The target is the bacteriocin immunity protein of Ligilactobacillus murinus.

Target sequence: MLTVKKDDVLLLLKSFKYSLEADGFSNSDLNFIDIASEKIKNNYTIRTEVNVVYQNFFTLNLIEKKSLSKETKELLYQLKKISNSGSIWTKINDLMTTNTWLGR

Starting nanobody, numbered sequentially along the chain: EVQLVESGGGVVQPGGSLRLSCAASGSISSSYIMAWYRQAPGKQRELVALITSGGTSDSADSVKGRFTISRVNAKDTVYLQMNSLRPEDTALYYCYMLQFLAGGSASYWGQGTLVTVSS

Computed backbone of the complex, before any changes:
């Protein structure tokens, strides 16, 4: 099914950040990707950190509403596949709809 | 299966340039990331540059402005143009591919090509 290696996830996250920059997101708004990458390098759980990246991006895109390139959408899909290797995605989606990201 | 073959390594003086190439062959998907990594003696392997099948590319901060990854004419061959080389760039340089498949992903390493920067 999904093969999840540390190096593959780190490469995917870096590619995602670069693709977002090409879509017009400011580098300063994308620090959450670097934070997750550092945690993964320090042996934090890959699925958890990828979910955190997805949560932060979902919130950022709700505010920014930028048009995403095909490349960015494909990379996001690959990240979603990693985060969905359980019911974590469903729980995160529910939290996003209850507005838990705003007003922190 | 995918095979990656690097070439272009060698000995060069500080300030010089080299161009590394990586040819990918085999069952290559339409969606992938190719990258260059390097490993110097006694150090951890580090990402140098990446390019996606969709054309997104960049270099790591440590080599930004000096190293450029590109793909020209052949969609499955990538180059690393290395300019303003320094002794700390001395390392074994590896090509890497992460490809995306309907049922998952697969990744591959090349054998490496040695770059030595010495006066």
């Amino acid at each position: 099914m999904l093969t999840v290696k540390k190096d593959d996830v780190l490469l995917l996250l870096k590619s995602f950040k670069y693709s977002l920059e090409a879509d017009g997101f400011s580098n300063s708004d994308l620090n959450f990707i670097d934070i997750a990458s550092e945690k993964i390098k320090n042996n934090y759980t890959i699925r958890t950190e990828v979910n955190v990246v997805y949560q932060n991006f979902f919130t950022l895109n709700l505010i920014e509403k930028k048009s995403l390139s095909k490349e960015t959408k494909e990379l996001l899909y690959q990240l979603k596949k990693i985060s969905n290797s359980g019911s974590i995605w469903t729980k995160i989606n529910d939290l996003m709809t209850t507005n838990t990201w705003l007003g922190r | 299966e995918v095979q990656l073959v690097e070439s272009g390594g060698g000995v060069v003086q500080p300030g010089g340039s080299l161009r590394l190439s990586c040819a990918a062959s085999g069952s290559i998907s339409s969606s992938y990331i190719m990258a260059w990594y390097r490993q110097a003696p006694g150090k951890q392997r580090e990402l140098v540059a990446l390019i996606t099948s969709g054309g997104t590319s960049d270099s790591a901060d440590s080599v930004k402005g000096r190293f450029t990854i590109s793909r020209v004419n052949a969609k499955d061959t990538v180059y690393l143009q290395m300019n303003s080389l320094r002794p700390e760039d001395t390392a074994l340089y590896y090509c890497y591919m992460l490809q995306f498949l309907a049922g998952g992903s697969a990744s591959y390493w090349g054998q490496g090509t040695l770059v030595t920067v010495s006066s």

Every structure and outcome here is predicted by a model, and none has been checked by experiment.

Say whether changing the binder's serine 107 to threonine, in CDR3, raises predicted binding.

Prediction: It doesn't; it lowers it. Ser107 hydrogen-bonds to the target's Lys5 and Asp8, whereas the threonine design cannot be placed on the target with confidence. Threonine keeps the hydroxyl, so its extra methyl group may be hard to accommodate. The starting nanobody remains the parent sequence.

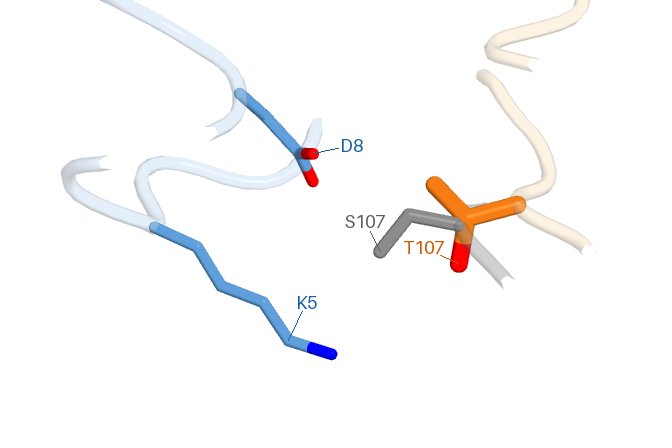
Serine 107 to threonine near the target's Lys5 and Asp8, with the old side chain gray, the new one orange and target residues blue. Here and below, any dashes link polar atoms that lie close in one sampled model; the text goes by what most predictions agree on, which may be fewer bonds.

Is the variant with threonine 56 changed to leucine, in CDR2, predicted to bind more strongly than the parent sequence?

Prediction: Yes, more strongly. Thr56 rests against the target's Tyr18 and Ser19. Leucine keeps both contacts and also reaches Glu71, probably because its longer nonpolar side chain covers more of this helical surface. The binder's framework residue Leu47 loses touch with the target's Leu11, but the design still comes out ahead and becomes the parent sequence.

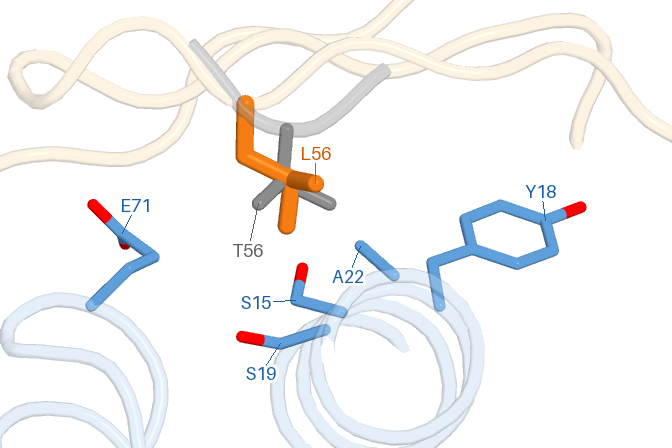
Threonine 56 to leucine, with the target's Tyr18, Ser19 and Glu71.

Assess whether changing serine 59 to proline, at the end of CDR2, is likely to gain or lose affinity for the target.

Prediction: Likely to lose a great deal. The backbone of Ser59 hydrogen-bonds to the target's Tyr18, and with proline the model finds no reliable binding arrangement. Proline lacks an amide hydrogen and restricts the backbone, and either feature could disrupt that bond.

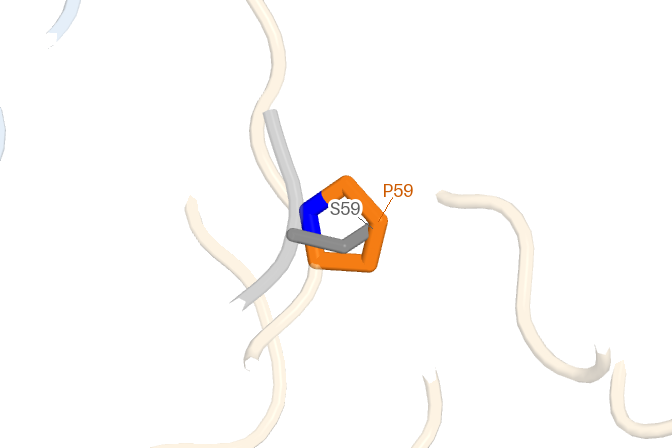
Serine 59 to proline, with no target residue near enough to be drawn.

Say whether changing glycine 55 to leucine, in CDR2, raises predicted binding.

Prediction: It doesn't; it lowers it. Neither residue makes lasting contact with the target, and the binder's Leu47 even regains the target's Leu11, so the contacts do not explain the loss. The loop may need a backbone shape that glycine adopts more easily.

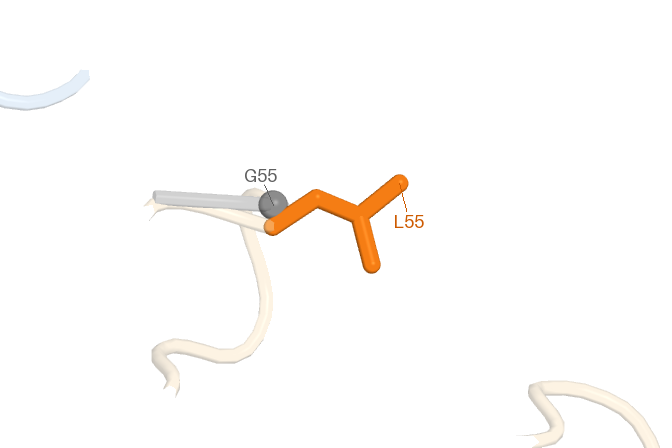
Glycine 55 to leucine, with no target residue within drawing range.

Is the variant with aspartate 58 changed to glutamate, in CDR2, predicted to be a stronger binder than the parent sequence?

Prediction: Yes, stronger. Asp58 lies against the target's Tyr18, with its negative charge close to the target's Glu21. Glutamate keeps the tyrosine contact without that close approach. Its extra methylene probably lets the carboxylate turn away and eases the repulsion. The parent sequence now carries Leu56 and Glu58.

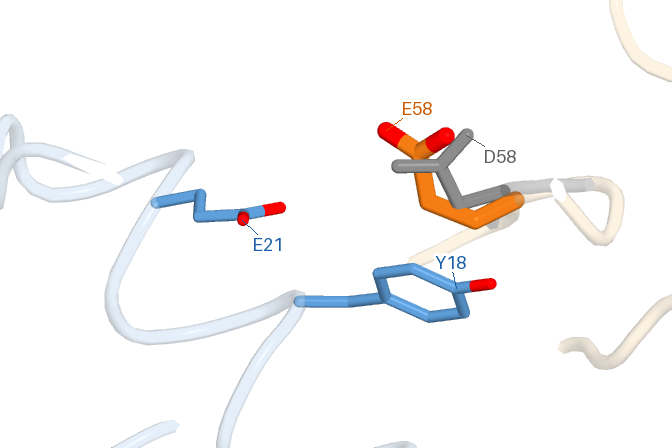
Aspartate 58 to glutamate, with the target's Tyr18 and Glu21.

Assess whether changing the binder's glutamate 58 to tyrosine is likely to gain or lose affinity.

Prediction: Likely to lose heavily. Tyrosine touches the target's Tyr18 just as glutamate does, and the binder's Leu47 picks up the target's Leu11, so no missing contact accounts for the drop. A bulky ring may fit here less well than a slender, flexible chain. Glu58 stays.

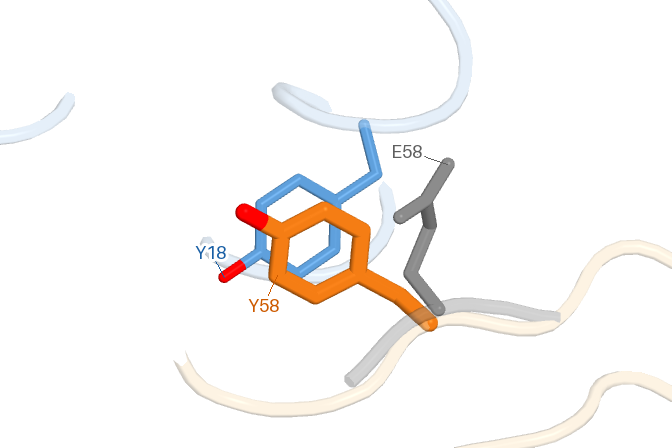
Glutamate 58 to tyrosine beside the target's Tyr18.

Say whether changing phenylalanine 100 to serine, in CDR3, raises predicted binding.

Prediction: It doesn't; it lowers it sharply. Phe100 leans on the target's Gln78 in the parent sequence, while the serine design has no dependable placement. A small polar side chain presumably cannot replace the nonpolar surface that the ring lays against this helix.

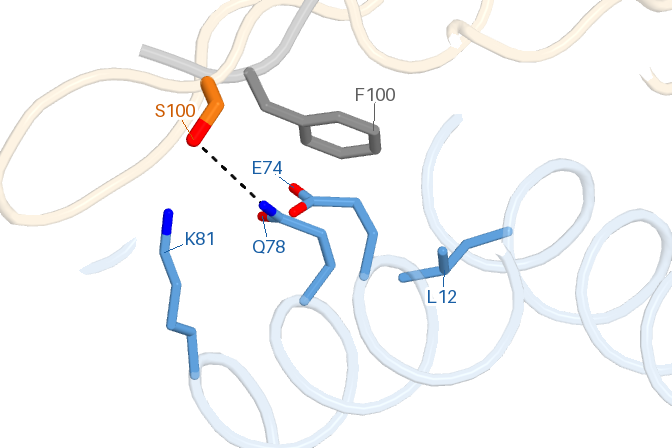
Phenylalanine 100 to serine, with the target's Leu12, Glu74, Gln78 and Lys81.

Is the variant with the binder's leucine 56 changed to glycine predicted to bind more strongly than the parent sequence?

Prediction: No, far more weakly. Leucine spans the target's Tyr18, Ser19 and Glu71, but glycine only grazes Glu71. Renewed contact between the binder's Leu47 and the target's Leu11 does not compensate, which suggests that the side chain at 56 supplies valuable packing.

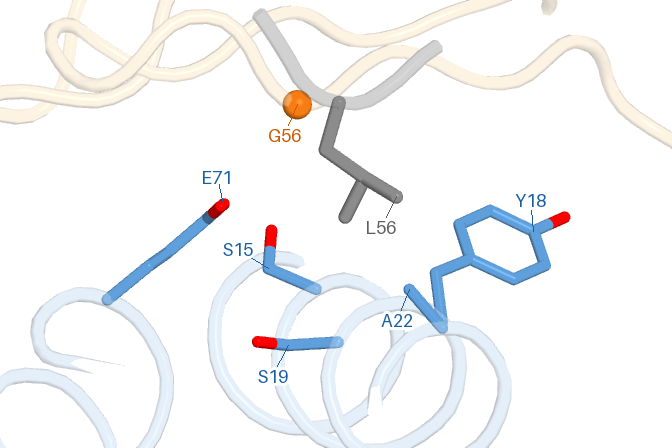
Leucine 56 to glycine, with the target's Tyr18, Ser19 and Glu71.

Assess whether changing alanine 35 to aspartate, at the end of CDR1, is likely to gain or lose affinity.

Prediction: Likely to lose substantially. The methyl group of Ala35 sits against the target's Leu11, and with aspartate the model cannot settle on a complex. The larger side chain probably lacks room, and burying its charge beside a leucine would add to the cost.

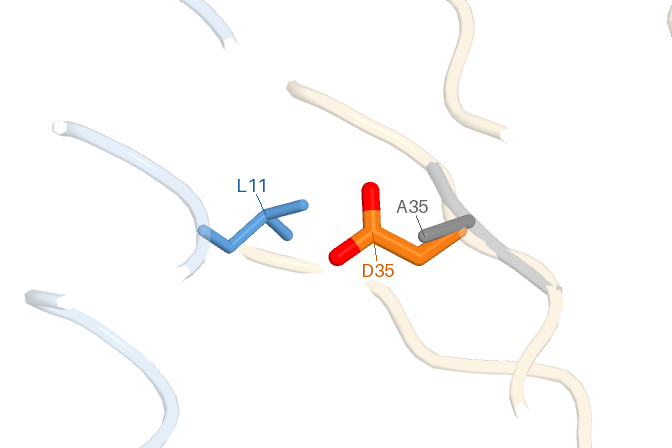
Alanine 35 to aspartate, overlaid on the parent sequence's pose beside the target's Leu11.

Say whether changing leucine 50 to glutamine, in CDR2, raises predicted binding.

Prediction: It doesn't; it lowers it greatly. Leu50 nestles among the target's Leu11, Lys14, Ser15 and Tyr18. Glutamine keeps these contacts and adds a hydrogen bond to Ser15, while the binder's Leu47 returns to Leu11. The likely problem is that an amide must shed water to enter this largely nonpolar site, a cost the new bond does not repay.

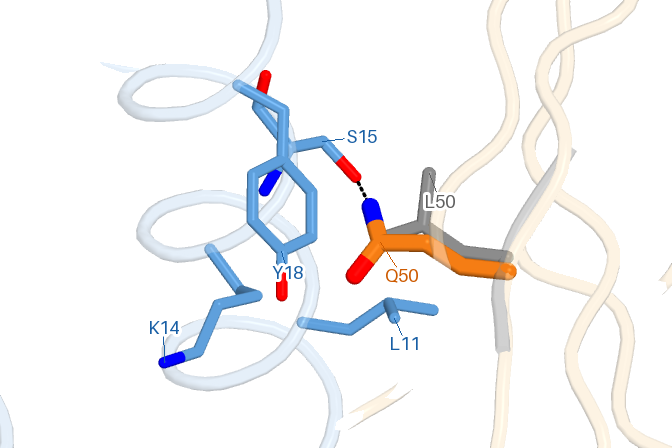
Leucine 50 to glutamine among the target's Leu11, Lys14, Ser15 and Tyr18.

Is the variant with the binder's leucine 56 changed back to threonine predicted to be a stronger binder than the parent sequence?

Prediction: No, weaker. Threonine still touches the target's Tyr18 and hydrogen-bonds to Glu71 through both backbone and side chain, but it gives up leucine's packing against Ser19 and Glu71. With either aspartate or glutamate at binder position 58, nonpolar coverage appears to serve better here. Leu56 is kept.

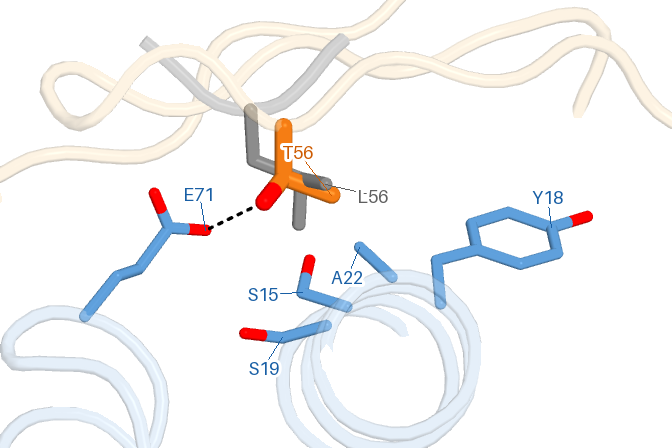
Leucine 56 to threonine, with the target's Tyr18, Ser19 and Glu71.

Assess whether changing the binder's serine 107 to arginine is likely to gain or lose affinity.

Prediction: Likely to lose a great deal. In place of serine's hydrogen bonds to the target's Lys5 and Asp8, arginine presses against both and forms a salt bridge with Asp8. The nanobody also shifts on the target. Taken with the threonine result, this suggests too little space for a larger residue, even one with a complementary charge.

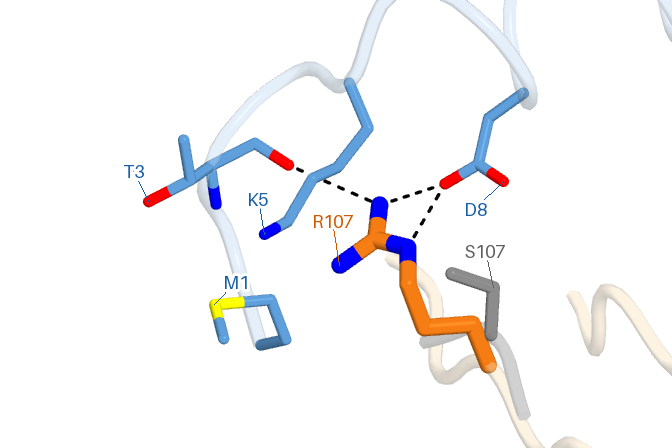
Serine 107 to arginine, with the target's Met1, Thr3, Lys5 and Asp8.

Say whether changing the binder's alanine 35 to leucine raises predicted binding.

Prediction: It doesn't; it lowers it steeply. Alanine fits against the target's Leu11, but the leucine design yields no trustworthy complex. Since a nonpolar replacement fares badly just as aspartate does, size is the likelier shared obstacle.

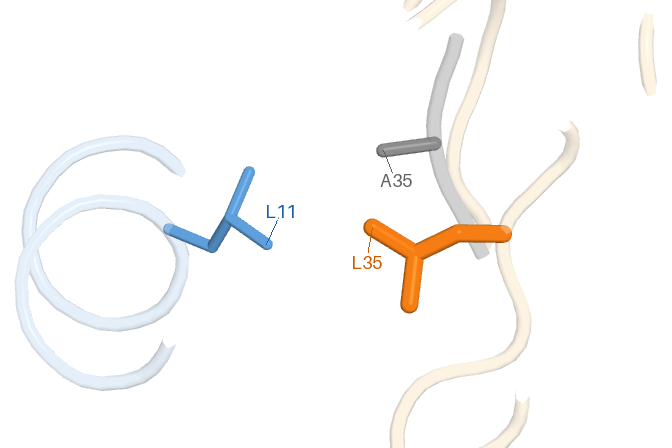
Alanine 35 to leucine beside the target's Leu11.

Is the variant with tyrosine 96 changed to lysine, at the base of CDR3, predicted to bind more strongly than the parent sequence?

Prediction: Yes, more strongly. Tyr96 hydrogen-bonds to the target's Asp8 and touches Leu11. Lysine keeps the Leu11 contact, forms a salt bridge with Asp8 and hydrogen-bonds to the backbone of Asp7. It seems well matched to a spot where a leucine adjoins acidic residues, having a nonpolar stem and a positive tip. Nearby, the binder's Leu98 gains contact with Leu11, and its Ser107 loses the bond to the target's Lys5. Lys96 joins Leu56 and Glu58 in the parent sequence.

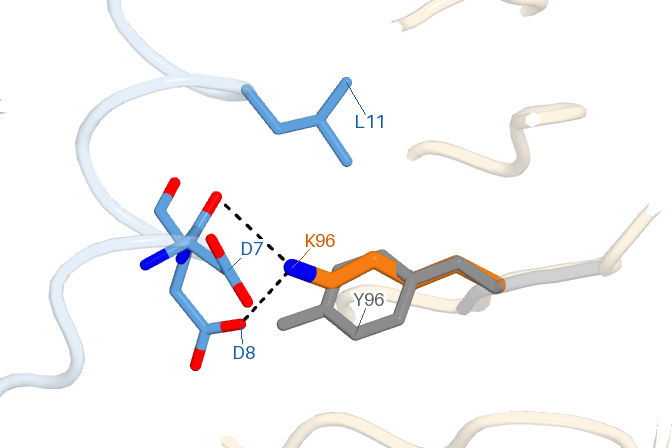
Tyrosine 96 to lysine, with the target's Asp7, Asp8 and Leu11.

Assess whether changing serine 31 to asparagine, in CDR1, is likely to gain or lose affinity.

Prediction: Likely neither; affinity probably holds. Both residues hydrogen-bond to the target's Glu74. Asparagine also rests against it, but the preserved bond seems to matter more than this added contact. The parent sequence keeps Ser31.

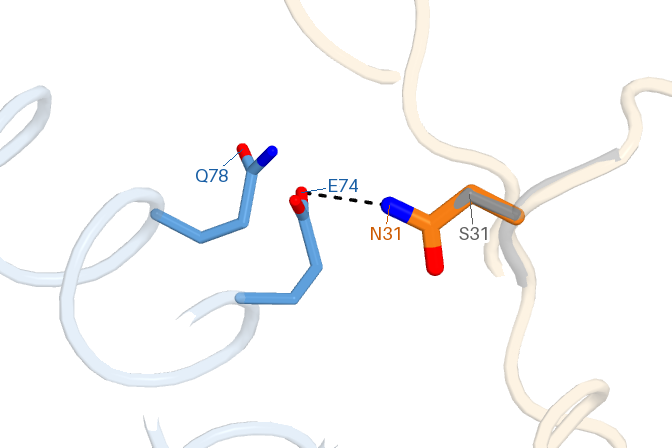
Serine 31 to asparagine, with the target's Glu74 and Gln78.

Say whether changing the binder's phenylalanine 100 to leucine raises predicted binding.

Prediction: It doesn't; binding is about flat. In the current parent sequence, Phe100 touches the target's Leu12 and Gln78, and leucine retains only Gln78. Other binder residues may make up the difference: Leu98 reaches Leu12, the Leu101 backbone hydrogen-bonds to Gln78, and Leu47 meets the target's Leu11. An aromatic ring therefore seems optional, though the edit is not carried forward.

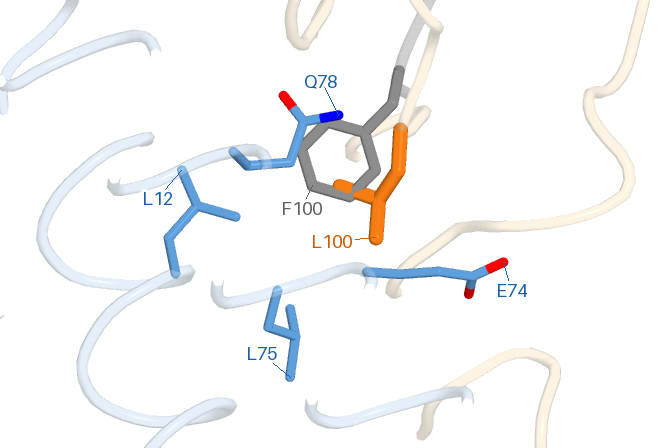
Phenylalanine 100 to leucine, with the target's Leu12, Glu74, Leu75 and Gln78.

Is the variant with leucine 98 changed to arginine, in CDR3, predicted to be a stronger binder than the parent sequence?

Prediction: No, much weaker. Leu98 lies against the target's Asp8 and Leu11, and with arginine the binding arrangement becomes uncertain. Although Asp8 offers an opposite charge, it already pairs with the binder's Lys96. A long, charged side chain may crowd that pair and spoil the nonpolar contact with Leu11.

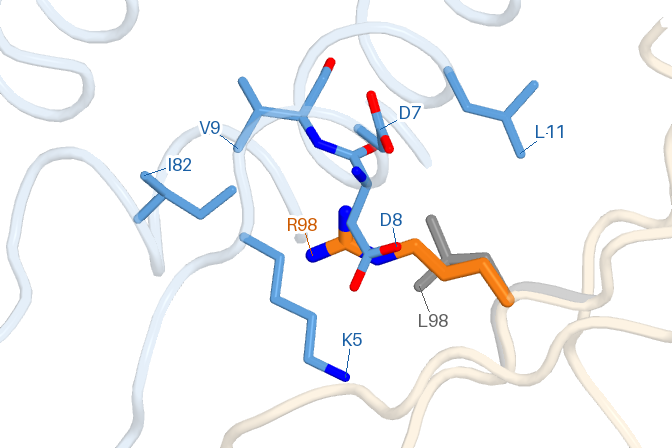
Leucine 98 to arginine, overlaid on the parent sequence's pose near the target's Lys5, Asp7, Asp8 and Leu11.

Assess whether changing the binder's phenylalanine 100 to tyrosine is likely to gain or lose affinity.

Prediction: Likely to lose heavily. Tyrosine keeps the contacts with the target's Leu12 and Gln78, and the binder's Leu47 gains the target's Leu11, so the contacts leave the result unexplained. The added hydroxyl may be crowded or lack a partner. A preference for purely nonpolar side chains would fit the serine and leucine results too.

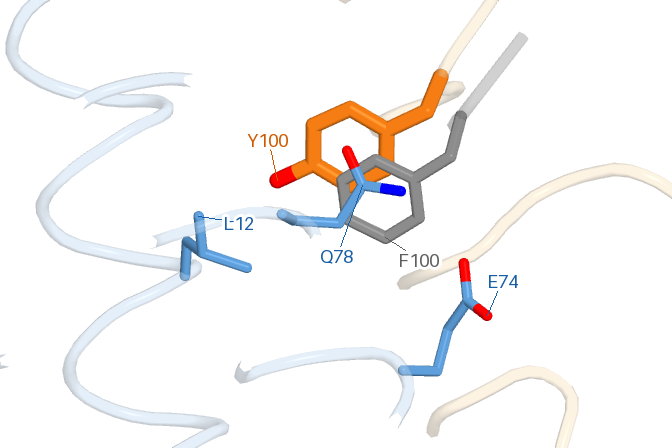
Phenylalanine 100 to tyrosine, with the target's Leu12, Glu74 and Gln78.

Say whether changing the binder's alanine 35 to tyrosine raises predicted binding.

Prediction: It doesn't; it lowers it greatly. Where alanine tucks against the target's Leu11, tyrosine leaves the model without a convincing complex. Acidic, aliphatic and aromatic replacements all share this outcome, pointing to a space too tight for much more than a methyl group.

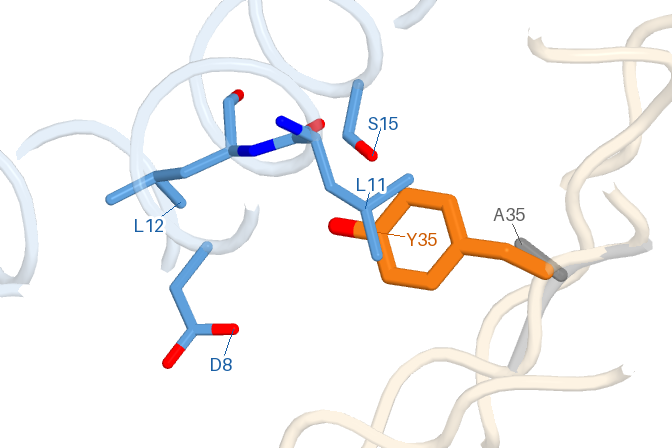
Alanine 35 to tyrosine, overlaid on the parent sequence's pose near the target's Asp8, Leu11, Leu12 and Ser15.

The best design overall combines threonine 56 to leucine, aspartate 58 to glutamate and tyrosine 96 to lysine. It is predicted to bind far better than the starting nanobody, and its interface is modelled with confidence.

Final sequence: EVQLVESGGGVVQPGGSLRLSCAASGSISSSYIMAWYRQAPGKQRELVALITSGGLSESADSVKGRFTISRVNAKDTVYLQMNSLRPEDTALYYCKMLQFLAGGSASYWGQGTLVTVSS

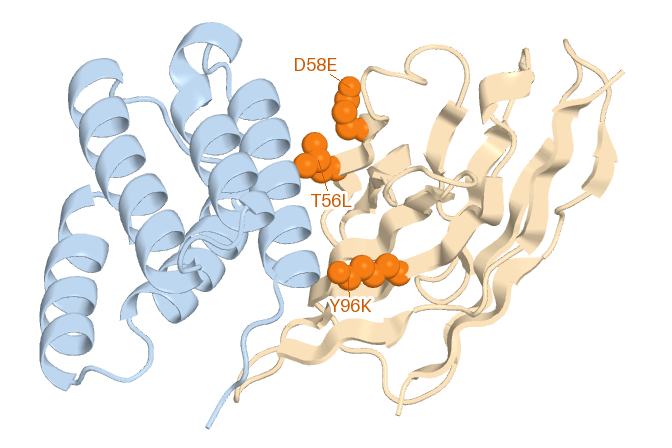
The whole final complex, with the target pale blue, the binder pale orange and the side chains that differ from the start as orange spheres.

The predictions favor a binder that covers the target's helix from Leu11 to Ser19 with closely fitting nonpolar side chains. That means a small alanine at binder position 35 and leucines at 50, 56 and 98, alongside Ile33, which is never varied. Position 100, facing the target's Leu12 and Gln78, takes phenylalanine or leucine about equally well.

Around this core, the predictions favor lysine at binder position 96 to pair with the target's Asp8, and glutamate at 58 to touch Tyr18 while staying clear of Glu21. They also favor a small serine at 107 to bond with Asp8, and serine or asparagine at 31 to bond with Glu74. The binder's Thr52, also never varied, hydrogen-bonds to the target's Glu71.

The changes they disfavor in the binder are extra bulk at 35 or 107, polar groups at 50, 98 or 100, a shorter side chain at 56, tyrosine at 58, and backbone constraints from replacing Gly55 or putting proline at 59. On this target, a new hydrogen bond or salt bridge appears to help only when the side chain that makes it also fits its surroundings.